Target, a DUF3489 domain-containing protein from an uncultured Roseobacter species: MTITHSSNQRTGVSGRARARPTRQAELRKLLARKSGASIAQIQKTFGWQPHTVRAAISAQRKSGSVIVRSKTDKGSMYRIVEESGSQ

Starting binder, a nanobody: QVQLQESGGGLVQAGGSLRLSCAASGNIDIYYEWGWYRQAPGKEREFVASIDRGGIIDYADSVKGRFTISRDNAKNTVYLQMNSLKPEDTAVYYCAVVVRSPNRGGWYKLYWGQGTQVTVSS

Predicted structure:
């Protein structure tokens, strides 16, 4: 139960299905794309300053995500690497 | 396929040092990034350090200035020198290797070692 709920039941809705994704969850989804994202792309998507973007990426790593930085002609791209060999 | 062997863990007093090694098998031309991660009991696995193919190094804030990652390409081995160890560094340390598809813009594959225990006593 969240602070907005007063009881131990689940209404006819899943608890996560209606909630807005956290910004970290949205960032993780962006980084999980095969193209990944640059600092500039993340800034544009979330309205963040570069230092905030770097801190958010660091928080993803602290949660155990493996993030690869690769160099492209448009700068560094960050991408979450999926565990296992499945493609 | 990649196999990873970690070594160098053990029991050490606070303030002490250990050097971890991770030797990888397989074709080193496809290795994109080497990393060290750690997991303490009851906690999530966390990033410690990485070194990529181009030599770019990154560290978690909690280990900067105390830990040094390095790589010996001839031996296909990465090292983690851990100095000024604290009880908070106690964890199982995992080596990880990211392998890149030979195709441009392709997939990455992540391989883990079995882990080596580091225990820092006060």
């Amino acid at each position: 139960m969240t602070i907005t709920h007063s009881s131990n039941q689940r209404t006819g809705v899943s608890g996560r299905a209606r909630a807005r994704p956290t910004r970290q969850a949205e960032l993780r989804k962006l980084l999980a794309r095969k193209s990944g994202a640059s600092i500039a792309q993340i800034q544009k998507t979330f309205g963040w300053q570069p230092h905030t973007v770097r801190a958010a990426i660091s928080a993803q790593r602290k949660s155990g995500s493996v993030i690869v930085r690769s160099k492209t002609d448009k700068g560094s791209m960050y991408r979450i690497v999926e565990e296992s060999g499945s493609q | 396929q990649v196999q990873l062997q970690e070594s160098g863990g053990g029991l050490v007093q606070a303030g002490g040092s250990l050097r971890l090694s991770c030797a990888a098998s397989g074709n080193i031309d496809i290795y994109y990034e080497w990393g060290w991660y750690r997991q303490a009991p009851g906690k999530e696995r966390e990033f410690v350090a990485s070194i990529d193919r181009g030599g770019i190094i990154d560290y978690a804030d909690s280990v900067k200035g105390r830990f040094t990652i390095s790589r010996d390409n001839a031996k296909n081995t990465v090292y983690l020198q851990m100095n000024s160890l604290k009880p908070e560094d106690t964890a199982v340390y995992y080596c990880a290797v990211v392998v890149r598809s030979p195709n441009r813009g392709g997939w990455y594959k992540l391989y883990w070692g079995q882990g080596t225990q580091v225990t820092v006593s006060s």

The site centres on the target's strand from Ile67 to Lys71, with Val66, helical Arg61 and the stretch from Tyr78 to Ser84 nearby. Initially, binder Tyr32 meets target Val68 and Arg69, while binder Phe47 and Asp58 meet Arg61. The binder's Tyr37, Val98, Tyr108, Leu110 and Trp112 cover the target's Val66, Val68 and Val81.

All structures and binding effects here are computed, and none has been measured. Numbering is sequential along each chain, with no antibody scheme. Each mutant is built from and compared with the incumbent, the best design so far, and every substitution is in the binder.

## Mutant 1: position 32

Problem: What is the expected affinity change for tyrosine 32 to valine, in CDR1?

Solution: None to speak of, so the incumbent stays. Tyr32 rests against target Val68 and Arg69 and hydrogen-bonds to the Arg69 backbone, whereas valine makes no lasting contact. The binder shifts, bringing its Glu33 onto Val68 and its Ile56 onto Arg69, which may compensate.

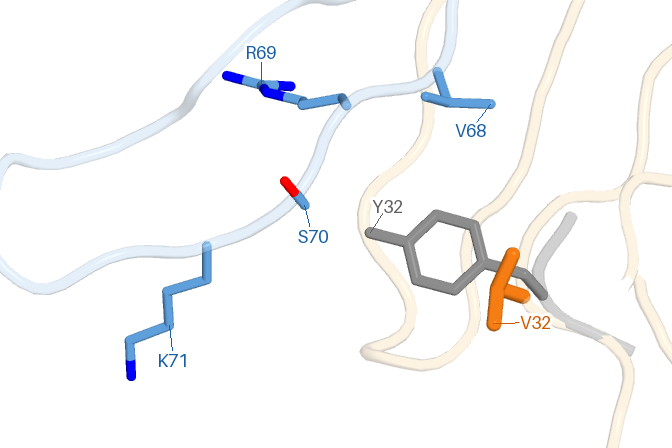
Tyrosine 32 to valine near target Val68 and Arg69, with the old side chain gray, the new one orange and target residues blue. Throughout, dashed lines are the polar contacts of just the one model drawn; the text follows the consensus of the predictions, so the two can differ.

## Mutant 2: position 106

Problem: Might glycine 106 to aspartate, in CDR3, be expected to weaken binding?

Solution: No; binding should be similar, and the incumbent stands. Gly106 makes a backbone hydrogen bond to target Arg79. Aspartate loses it and only grazes the arginine, forming no salt bridge despite the opposite charges.

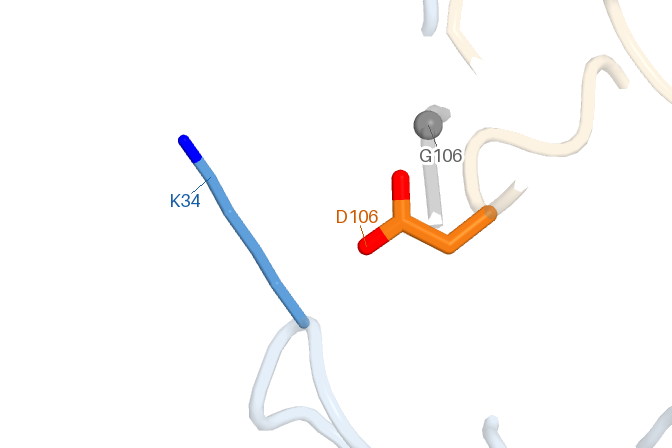
Glycine 106 to aspartate, with target Lys34.

## Mutant 3: position 58

Problem: Does aspartate 58 to glycine, in CDR2, leave predicted binding intact?

Solution: Yes, essentially untouched, and the incumbent remains. The salt bridge to target Arg61 disappears, as do the links from binder Tyr32 to Arg69 and binder Gly106 to Arg79. The contacts do not explain why these losses cost so little.

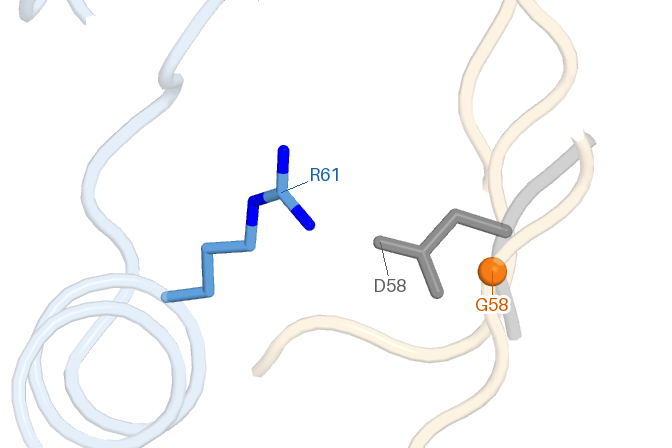
Aspartate 58 to glycine, with target Arg61.

## Mutant 4: position 106

Problem: Does glycine 106 to lysine make the nanobody a weaker binder in the model?

Solution: No, predicted binding is about the same, so nothing is carried forward. Lysine gives up the backbone bond to target Arg79 and merely brushes target Lys34, while binder Leu110 leaves target Glu83. With either charge tolerated, position 106 seems peripheral.

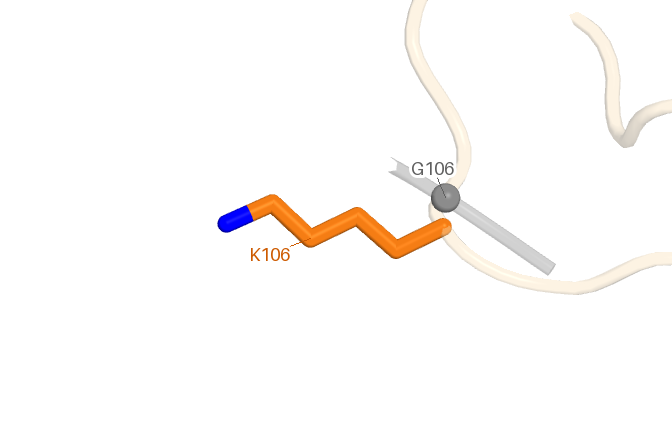
Glycine 106 to lysine, with no target residue near enough to draw.

## Mutant 5: positions 33, 52 and 110

Problem: What affinity change is expected from glutamate 33 to glycine, aspartate 52 to serine and leucine 110 to phenylalanine together?

Solution: A decrease, so the incumbent stays. Beforehand, Glu33 in CDR1 skims target Ile67 and Val68, Asp52 in CDR2 skims Arg69, and Leu110 in CDR3 lies against Val66 and Glu83. The mutant cannot be placed reliably on the target, and no single substitution can be blamed.

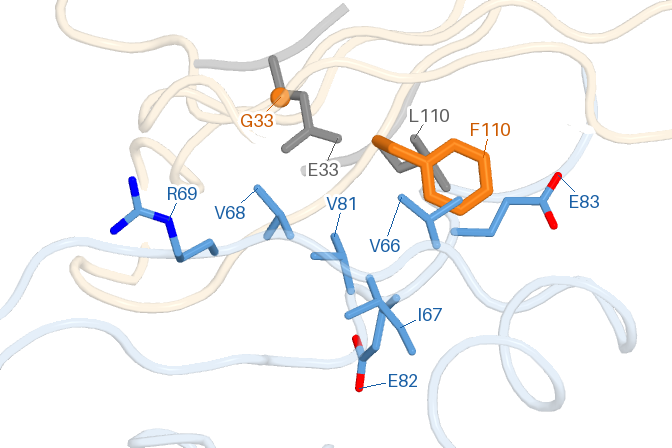
Leucine 110 to phenylalanine and glutamate 33 to glycine, with target Val66 to Arg69 and Val81 to Glu83.

## Mutant 6: position 33

Problem: Might the glutamate 33 to arginine mutant be expected to bind more poorly?

Solution: Yes, poorer binding is expected, and it is set aside. Glu33 only just reaches target Ile67 and Val68, and the mutant's position on the target is uncertain. A long, positive side chain plausibly fits badly so near the target's Arg61 and Arg69.

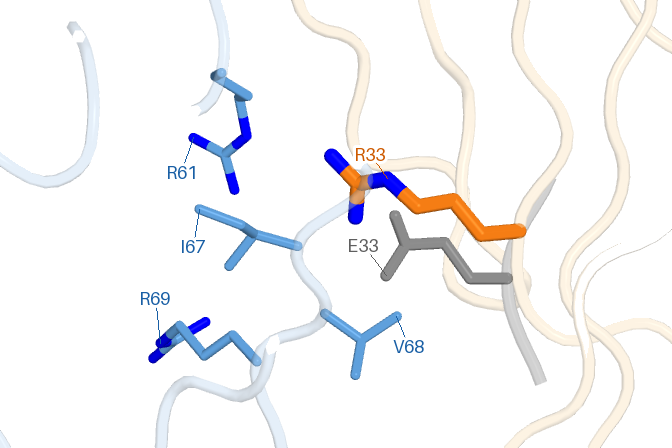
Glutamate 33 to arginine, with target Arg61, Ile67, Val68 and Arg69.

## Mutant 7: position 52

Problem: Does aspartate 52 to tryptophan leave modelled binding intact?

Solution: No, it is predicted to impair binding, and aspartate is retained. Asp52 touches target Arg69 lightly, and with tryptophan no dependable complex emerges. The ring may crowd the site, or the negative charge may be missed beside target Arg69 and Lys71.

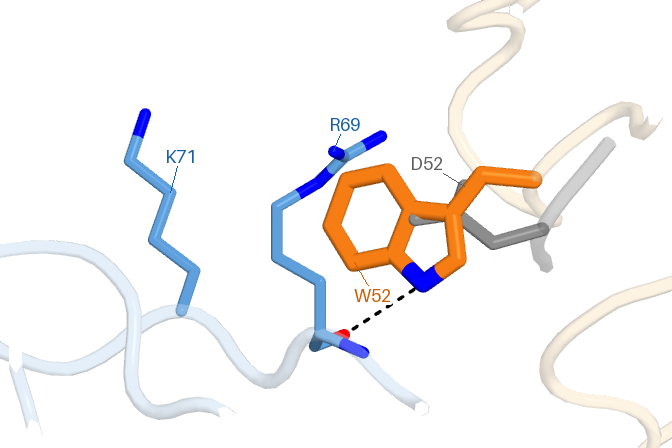
Aspartate 52 to tryptophan, with target Arg69 and Lys71.

## Mutant 8: position 106

Problem: Is glycine 106 to tryptophan predicted to make a weaker binder?

Solution: No, binding should be much the same, and the incumbent holds. The backbone bond to target Arg79 survives, and binder Leu110 adds a contact with target Val81. The ring finds no partner, which suggests it points into open space.

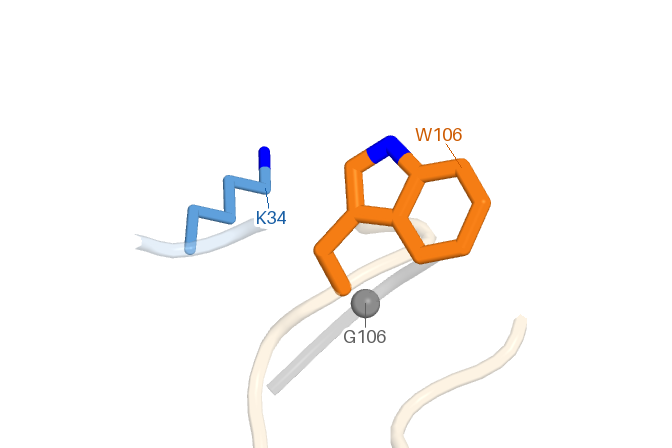
Glycine 106 to tryptophan, with target Lys34.

## Mutant 9: positions 58, 98 and 109

Problem: What is the expected affinity change for aspartate 58 to asparagine, valine 98 to alanine and lysine 109 to methionine?

Solution: A decrease, and none is kept. In the incumbent, Asp58 pairs with target Arg61, while in CDR3 Val98 sits on Val68 and Lys109 grazes Gly85. The mutant has no trustworthy binding geometry. Since glycine is tolerated at 58, the lost charge alone seems an unlikely cause, but the other changes are not tested separately.

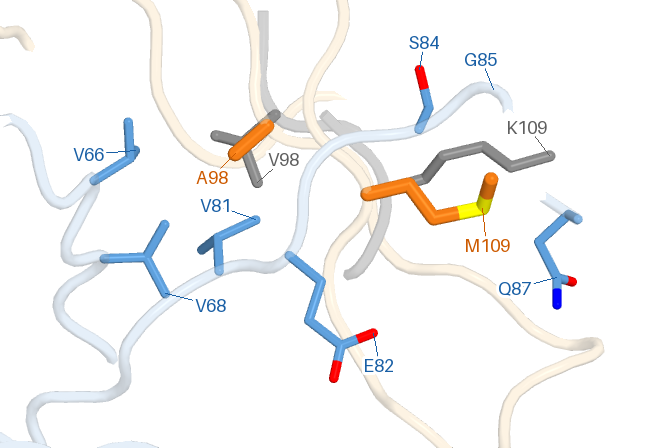
Valine 98 to alanine and lysine 109 to methionine, with target residues including Val68, Val81 and Gly85.

## Mutant 10: positions 32, 108 and 110

Problem: Might tyrosine 32 to phenylalanine, tyrosine 108 to valine and leucine 110 to phenylalanine be expected to weaken binding?

Solution: Yes, weaker binding is expected, so the incumbent remains. Tyr32 loses its hydroxyl, Tyr108 loses the ring that spans target Val68, Arg79 and Val81, and Leu110 becomes bulkier beside Val66. Coverage of the target's valines may suffer, although the modelled complex is too uncertain to show this.

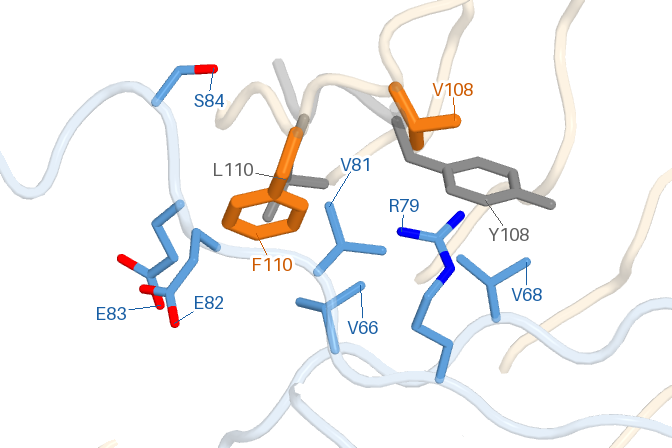
Leucine 110 to phenylalanine and tyrosine 108 to valine, with target residues including Val66, Val68, Arg79 and Val81.

## Mutant 11: position 33

Problem: Does glutamate 33 to valine leave predicted binding intact?

Solution: Yes, and it improves the prediction, making this the new incumbent. Where glutamate only grazes the strand, valine settles against target Val68, probably because an uncharged side chain suits that nonpolar surface. The binder also moves: its Asp52 meets target Ser70 and hydrogen-bonds to the Lys71 backbone, its Ile56 reaches Arg69, and its Tyr32 leaves Val68 and Arg69.

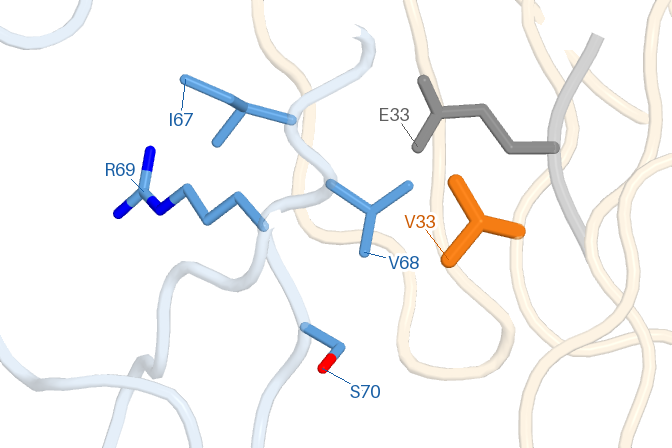
Glutamate 33 to valine, with target Ile67 to Ser70.

## Mutant 12: position 108

Problem: Does tyrosine 108 to arginine make a weaker binder in the model?

Solution: No, predicted binding hardly changes, and the Val33 incumbent stays. Tyr108 now lies on target Arg79 and Val81. Arginine keeps only the Arg79 contact, putting two positive charges close together. A new salt bridge from binder Arg45 to target Glu83 may offset that.

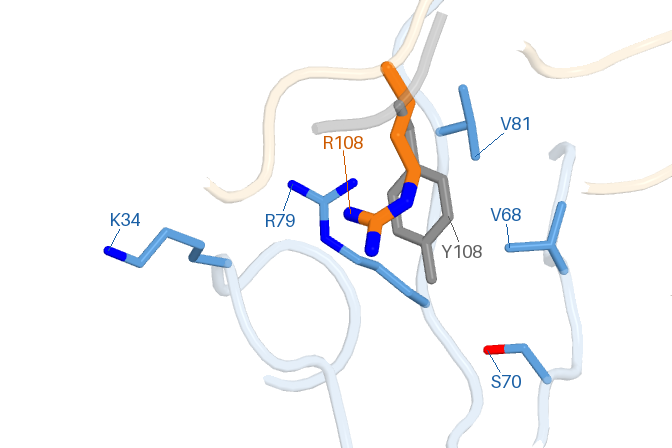
Tyrosine 108 to arginine, with target residues including Arg79 and Val81.

## Mutant 13: positions 98, 107 and 108

Problem: What affinity change is expected from valine 98 to phenylalanine, tryptophan 107 to alanine and tyrosine 108 to phenylalanine?

Solution: A decrease, so all three are dropped. In the incumbent, Val98 contacts target Val81, Trp107 contacts Lys34, and Tyr108 contacts Arg79 and Val81. The mutant finds no convincing fit. Crowding at 98 or the missing ring at 107 could contribute, but their effects cannot be separated.

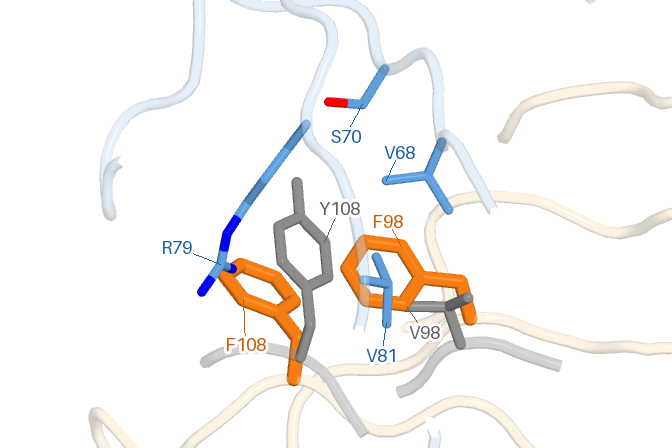
Tyrosine 108 to phenylalanine and valine 98 to phenylalanine, with target Val68, Ser70, Arg79 and Val81.

## Mutant 14: positions 50, 110 and 111

Problem: Might serine 50 to proline, leucine 110 to glycine and tyrosine 111 to glutamate be expected to weaken binding?

Solution: Yes, far poorer binding is expected, and the incumbent stands. Ser50 in CDR2 brushes target Arg61, Leu110 covers Val66, and Tyr111 in CDR3 has no stable partner. The mutant's placement is unresolved. Glycine removes a hydrophobic contact and proline may distort the binder's backbone, though neither is shown to be the cause.

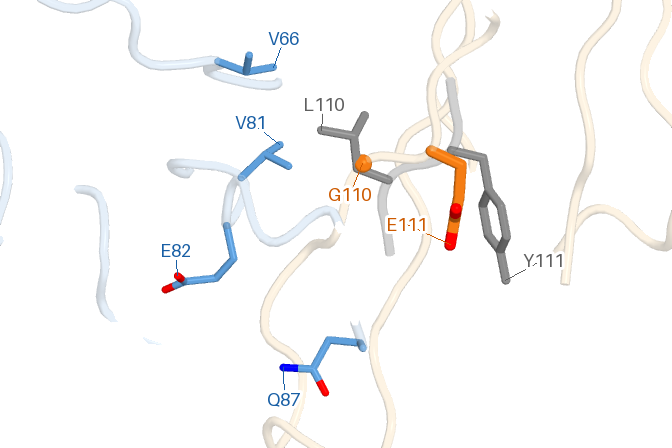
Leucine 110 to glycine and tyrosine 111 to glutamate, with target Val66, Val81, Glu82 and Gln87.

## Mutant 15: position 32

Problem: Does tyrosine 32 to tryptophan leave modelled binding intact?

Solution: Yes, and binding is predicted to improve, so Trp32 joins Val33 in the incumbent. Tyr32 both touches and hydrogen-bonds to target Ser70, while tryptophan keeps the contact without the bond. The broader ring may cover the strand better, but no new contact accounts for the gain.

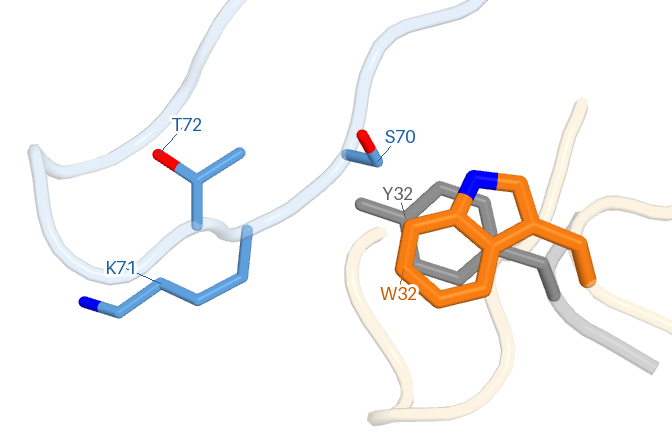
Tyrosine 32 to tryptophan, with target Ser70, Lys71 and Thr72.

## Mutant 16: positions 33, 54 and 58

Problem: Are valine 33 to glutamine, glycine 54 to aspartate and aspartate 58 to phenylalanine predicted to make a weaker binder?

Solution: No, a stronger one is predicted, and all three enter the incumbent. Gln33 keeps valine's contact with target Val68 and adds a hydrogen bond to the Ile67 backbone. Asp54 in CDR2 forms a salt bridge with Arg69, where glycine has no steady contact. Phe58 lies against Arg61, replacing aspartate's salt bridge there and its contact with Arg69.

Elsewhere, binder Asp52 trades target Ser70 and Lys71 for a salt bridge with Arg69, and binder Ile56 leaves Lys71. Binder Trp32 bonds to the Arg69 backbone, and binder Arg45 pairs with Glu83. The chemistry looks complementary, but the credit belongs to the set.

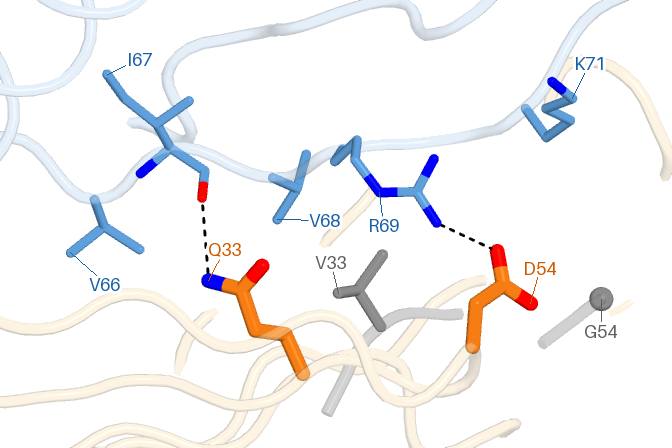
Valine 33 to glutamine and glycine 54 to aspartate, with target Val66 to Arg69 and Lys71.

## Mutant 17: positions 32, 54 and 58

Problem: What is the expected affinity change for tryptophan 32 to valine, aspartate 54 to serine and phenylalanine 58 to asparagine?

Solution: A decrease, so the incumbent stays. Trp32 covers target Val68 and Ser70 and bonds to the Arg69 backbone, whereas valine hardly reaches Val68. Ser54 swaps the Arg69 salt bridge for a hydrogen bond. Asn58 still touches Arg61 and adds a hydrogen bond, and binder Gly106 regains its bond to Arg79. Together, these bonds apparently cannot replace two rings and a charge.

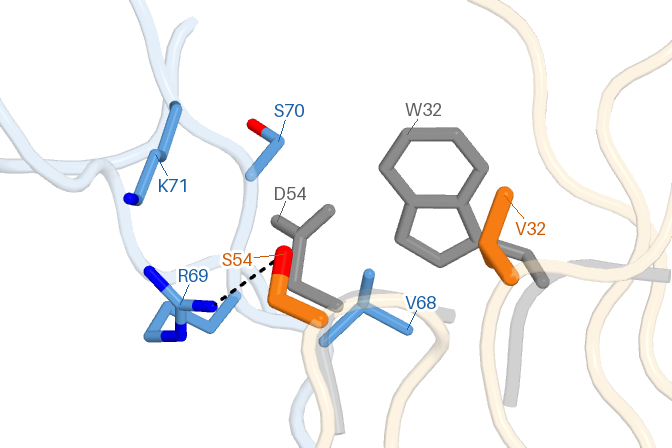
Tryptophan 32 to valine and aspartate 54 to serine, with target Val68 to Lys71.

## Mutant 18: position 100

Problem: Might arginine 100 to lysine, in CDR3, be expected to weaken binding?

Solution: No; binding should be similar, and arginine stays. Neither side chain holds a contact with the target, and the positive charge is conserved.

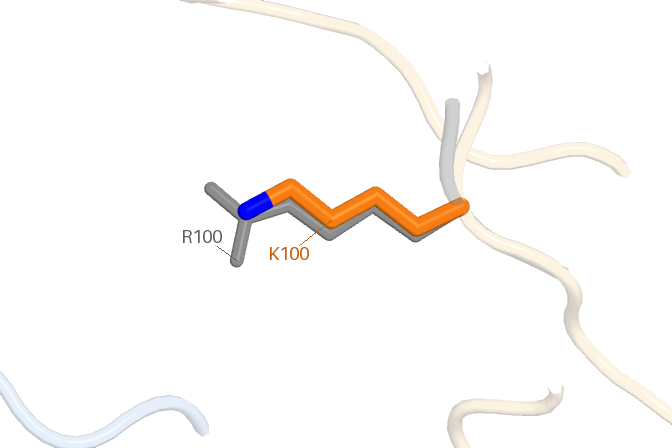
Arginine 100 to lysine, with no target residue close enough to show.

## Mutant 19: position 56

Problem: Does isoleucine 56 to leucine, in CDR2, leave predicted binding intact?

Solution: No, it is expected to impair binding, and isoleucine is retained. Both isomers rest against target Arg69, so the contacts offer no explanation. Isoleucine's branch near the backbone may give a closer fit or a steadier loop.

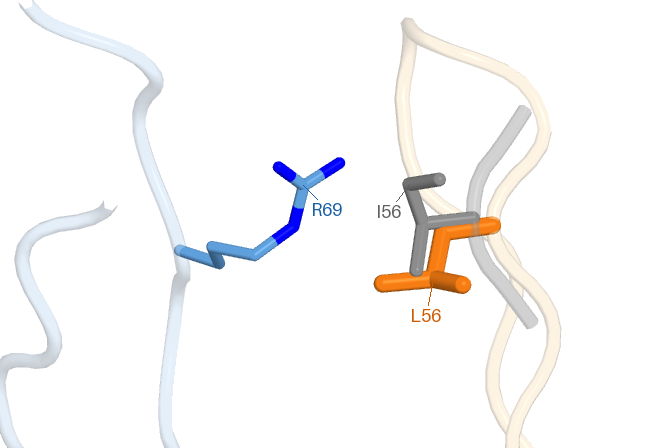
Isoleucine 56 to leucine, with target Arg69.

## The overall best design

The best design is mutant 16: QVQLQESGGGLVQAGGSLRLSCAASGNIDIYWQWGWYRQAPGKEREFVASIDRDGIIFYADSVKGRFTISRDNAKNTVYLQMNSLKPEDTAVYYCAVVVRSPNRGGWYKLYWGQGTQVTVSS

It differs from the start at Trp32, Gln33, Asp54 and Phe58. Its predicted binding is far better, with moderate confidence in the modelled interface.

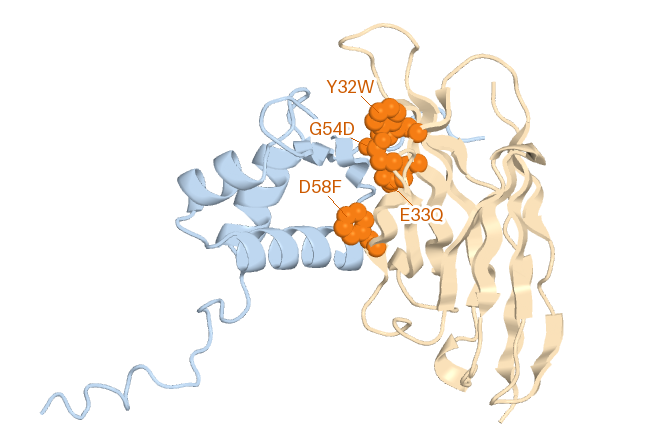
The final complex, with the target pale blue, the binder pale orange and the changed side chains as orange spheres.

## What this target wants

Along the target's Ile67 to Ser70 strand, the predictions favor a broad aromatic ring at binder position 32 and an uncharged side chain at 33 that covers Val68, either valine or the backbone-bonding glutamine. Around target Arg69, they favor aspartates at 52 and 54 with isoleucine at 56. Target Arg61 lies against binder Phe47 and Phe58 and seems not to need a salt bridge. The support for Gln33, Asp54 and Phe58 comes only from combined substitutions.

The target's Val66, Val68 and Val81 stay covered by binder Tyr37, Val98, Tyr108, Leu110 and Trp112, with binder Arg45 pairing with target Glu83. Position 106 accepts varied side chains, 100 accepts lysine and 108 accepts arginine, all without predicted gain.

The predictions disfavor arginine at 33, tryptophan at 52 and leucine at 56. Every combination that alters Val98 or Leu110 also fares worse, so the predictions favor leaving those hydrophobic contacts in place, although neither position is tested alone.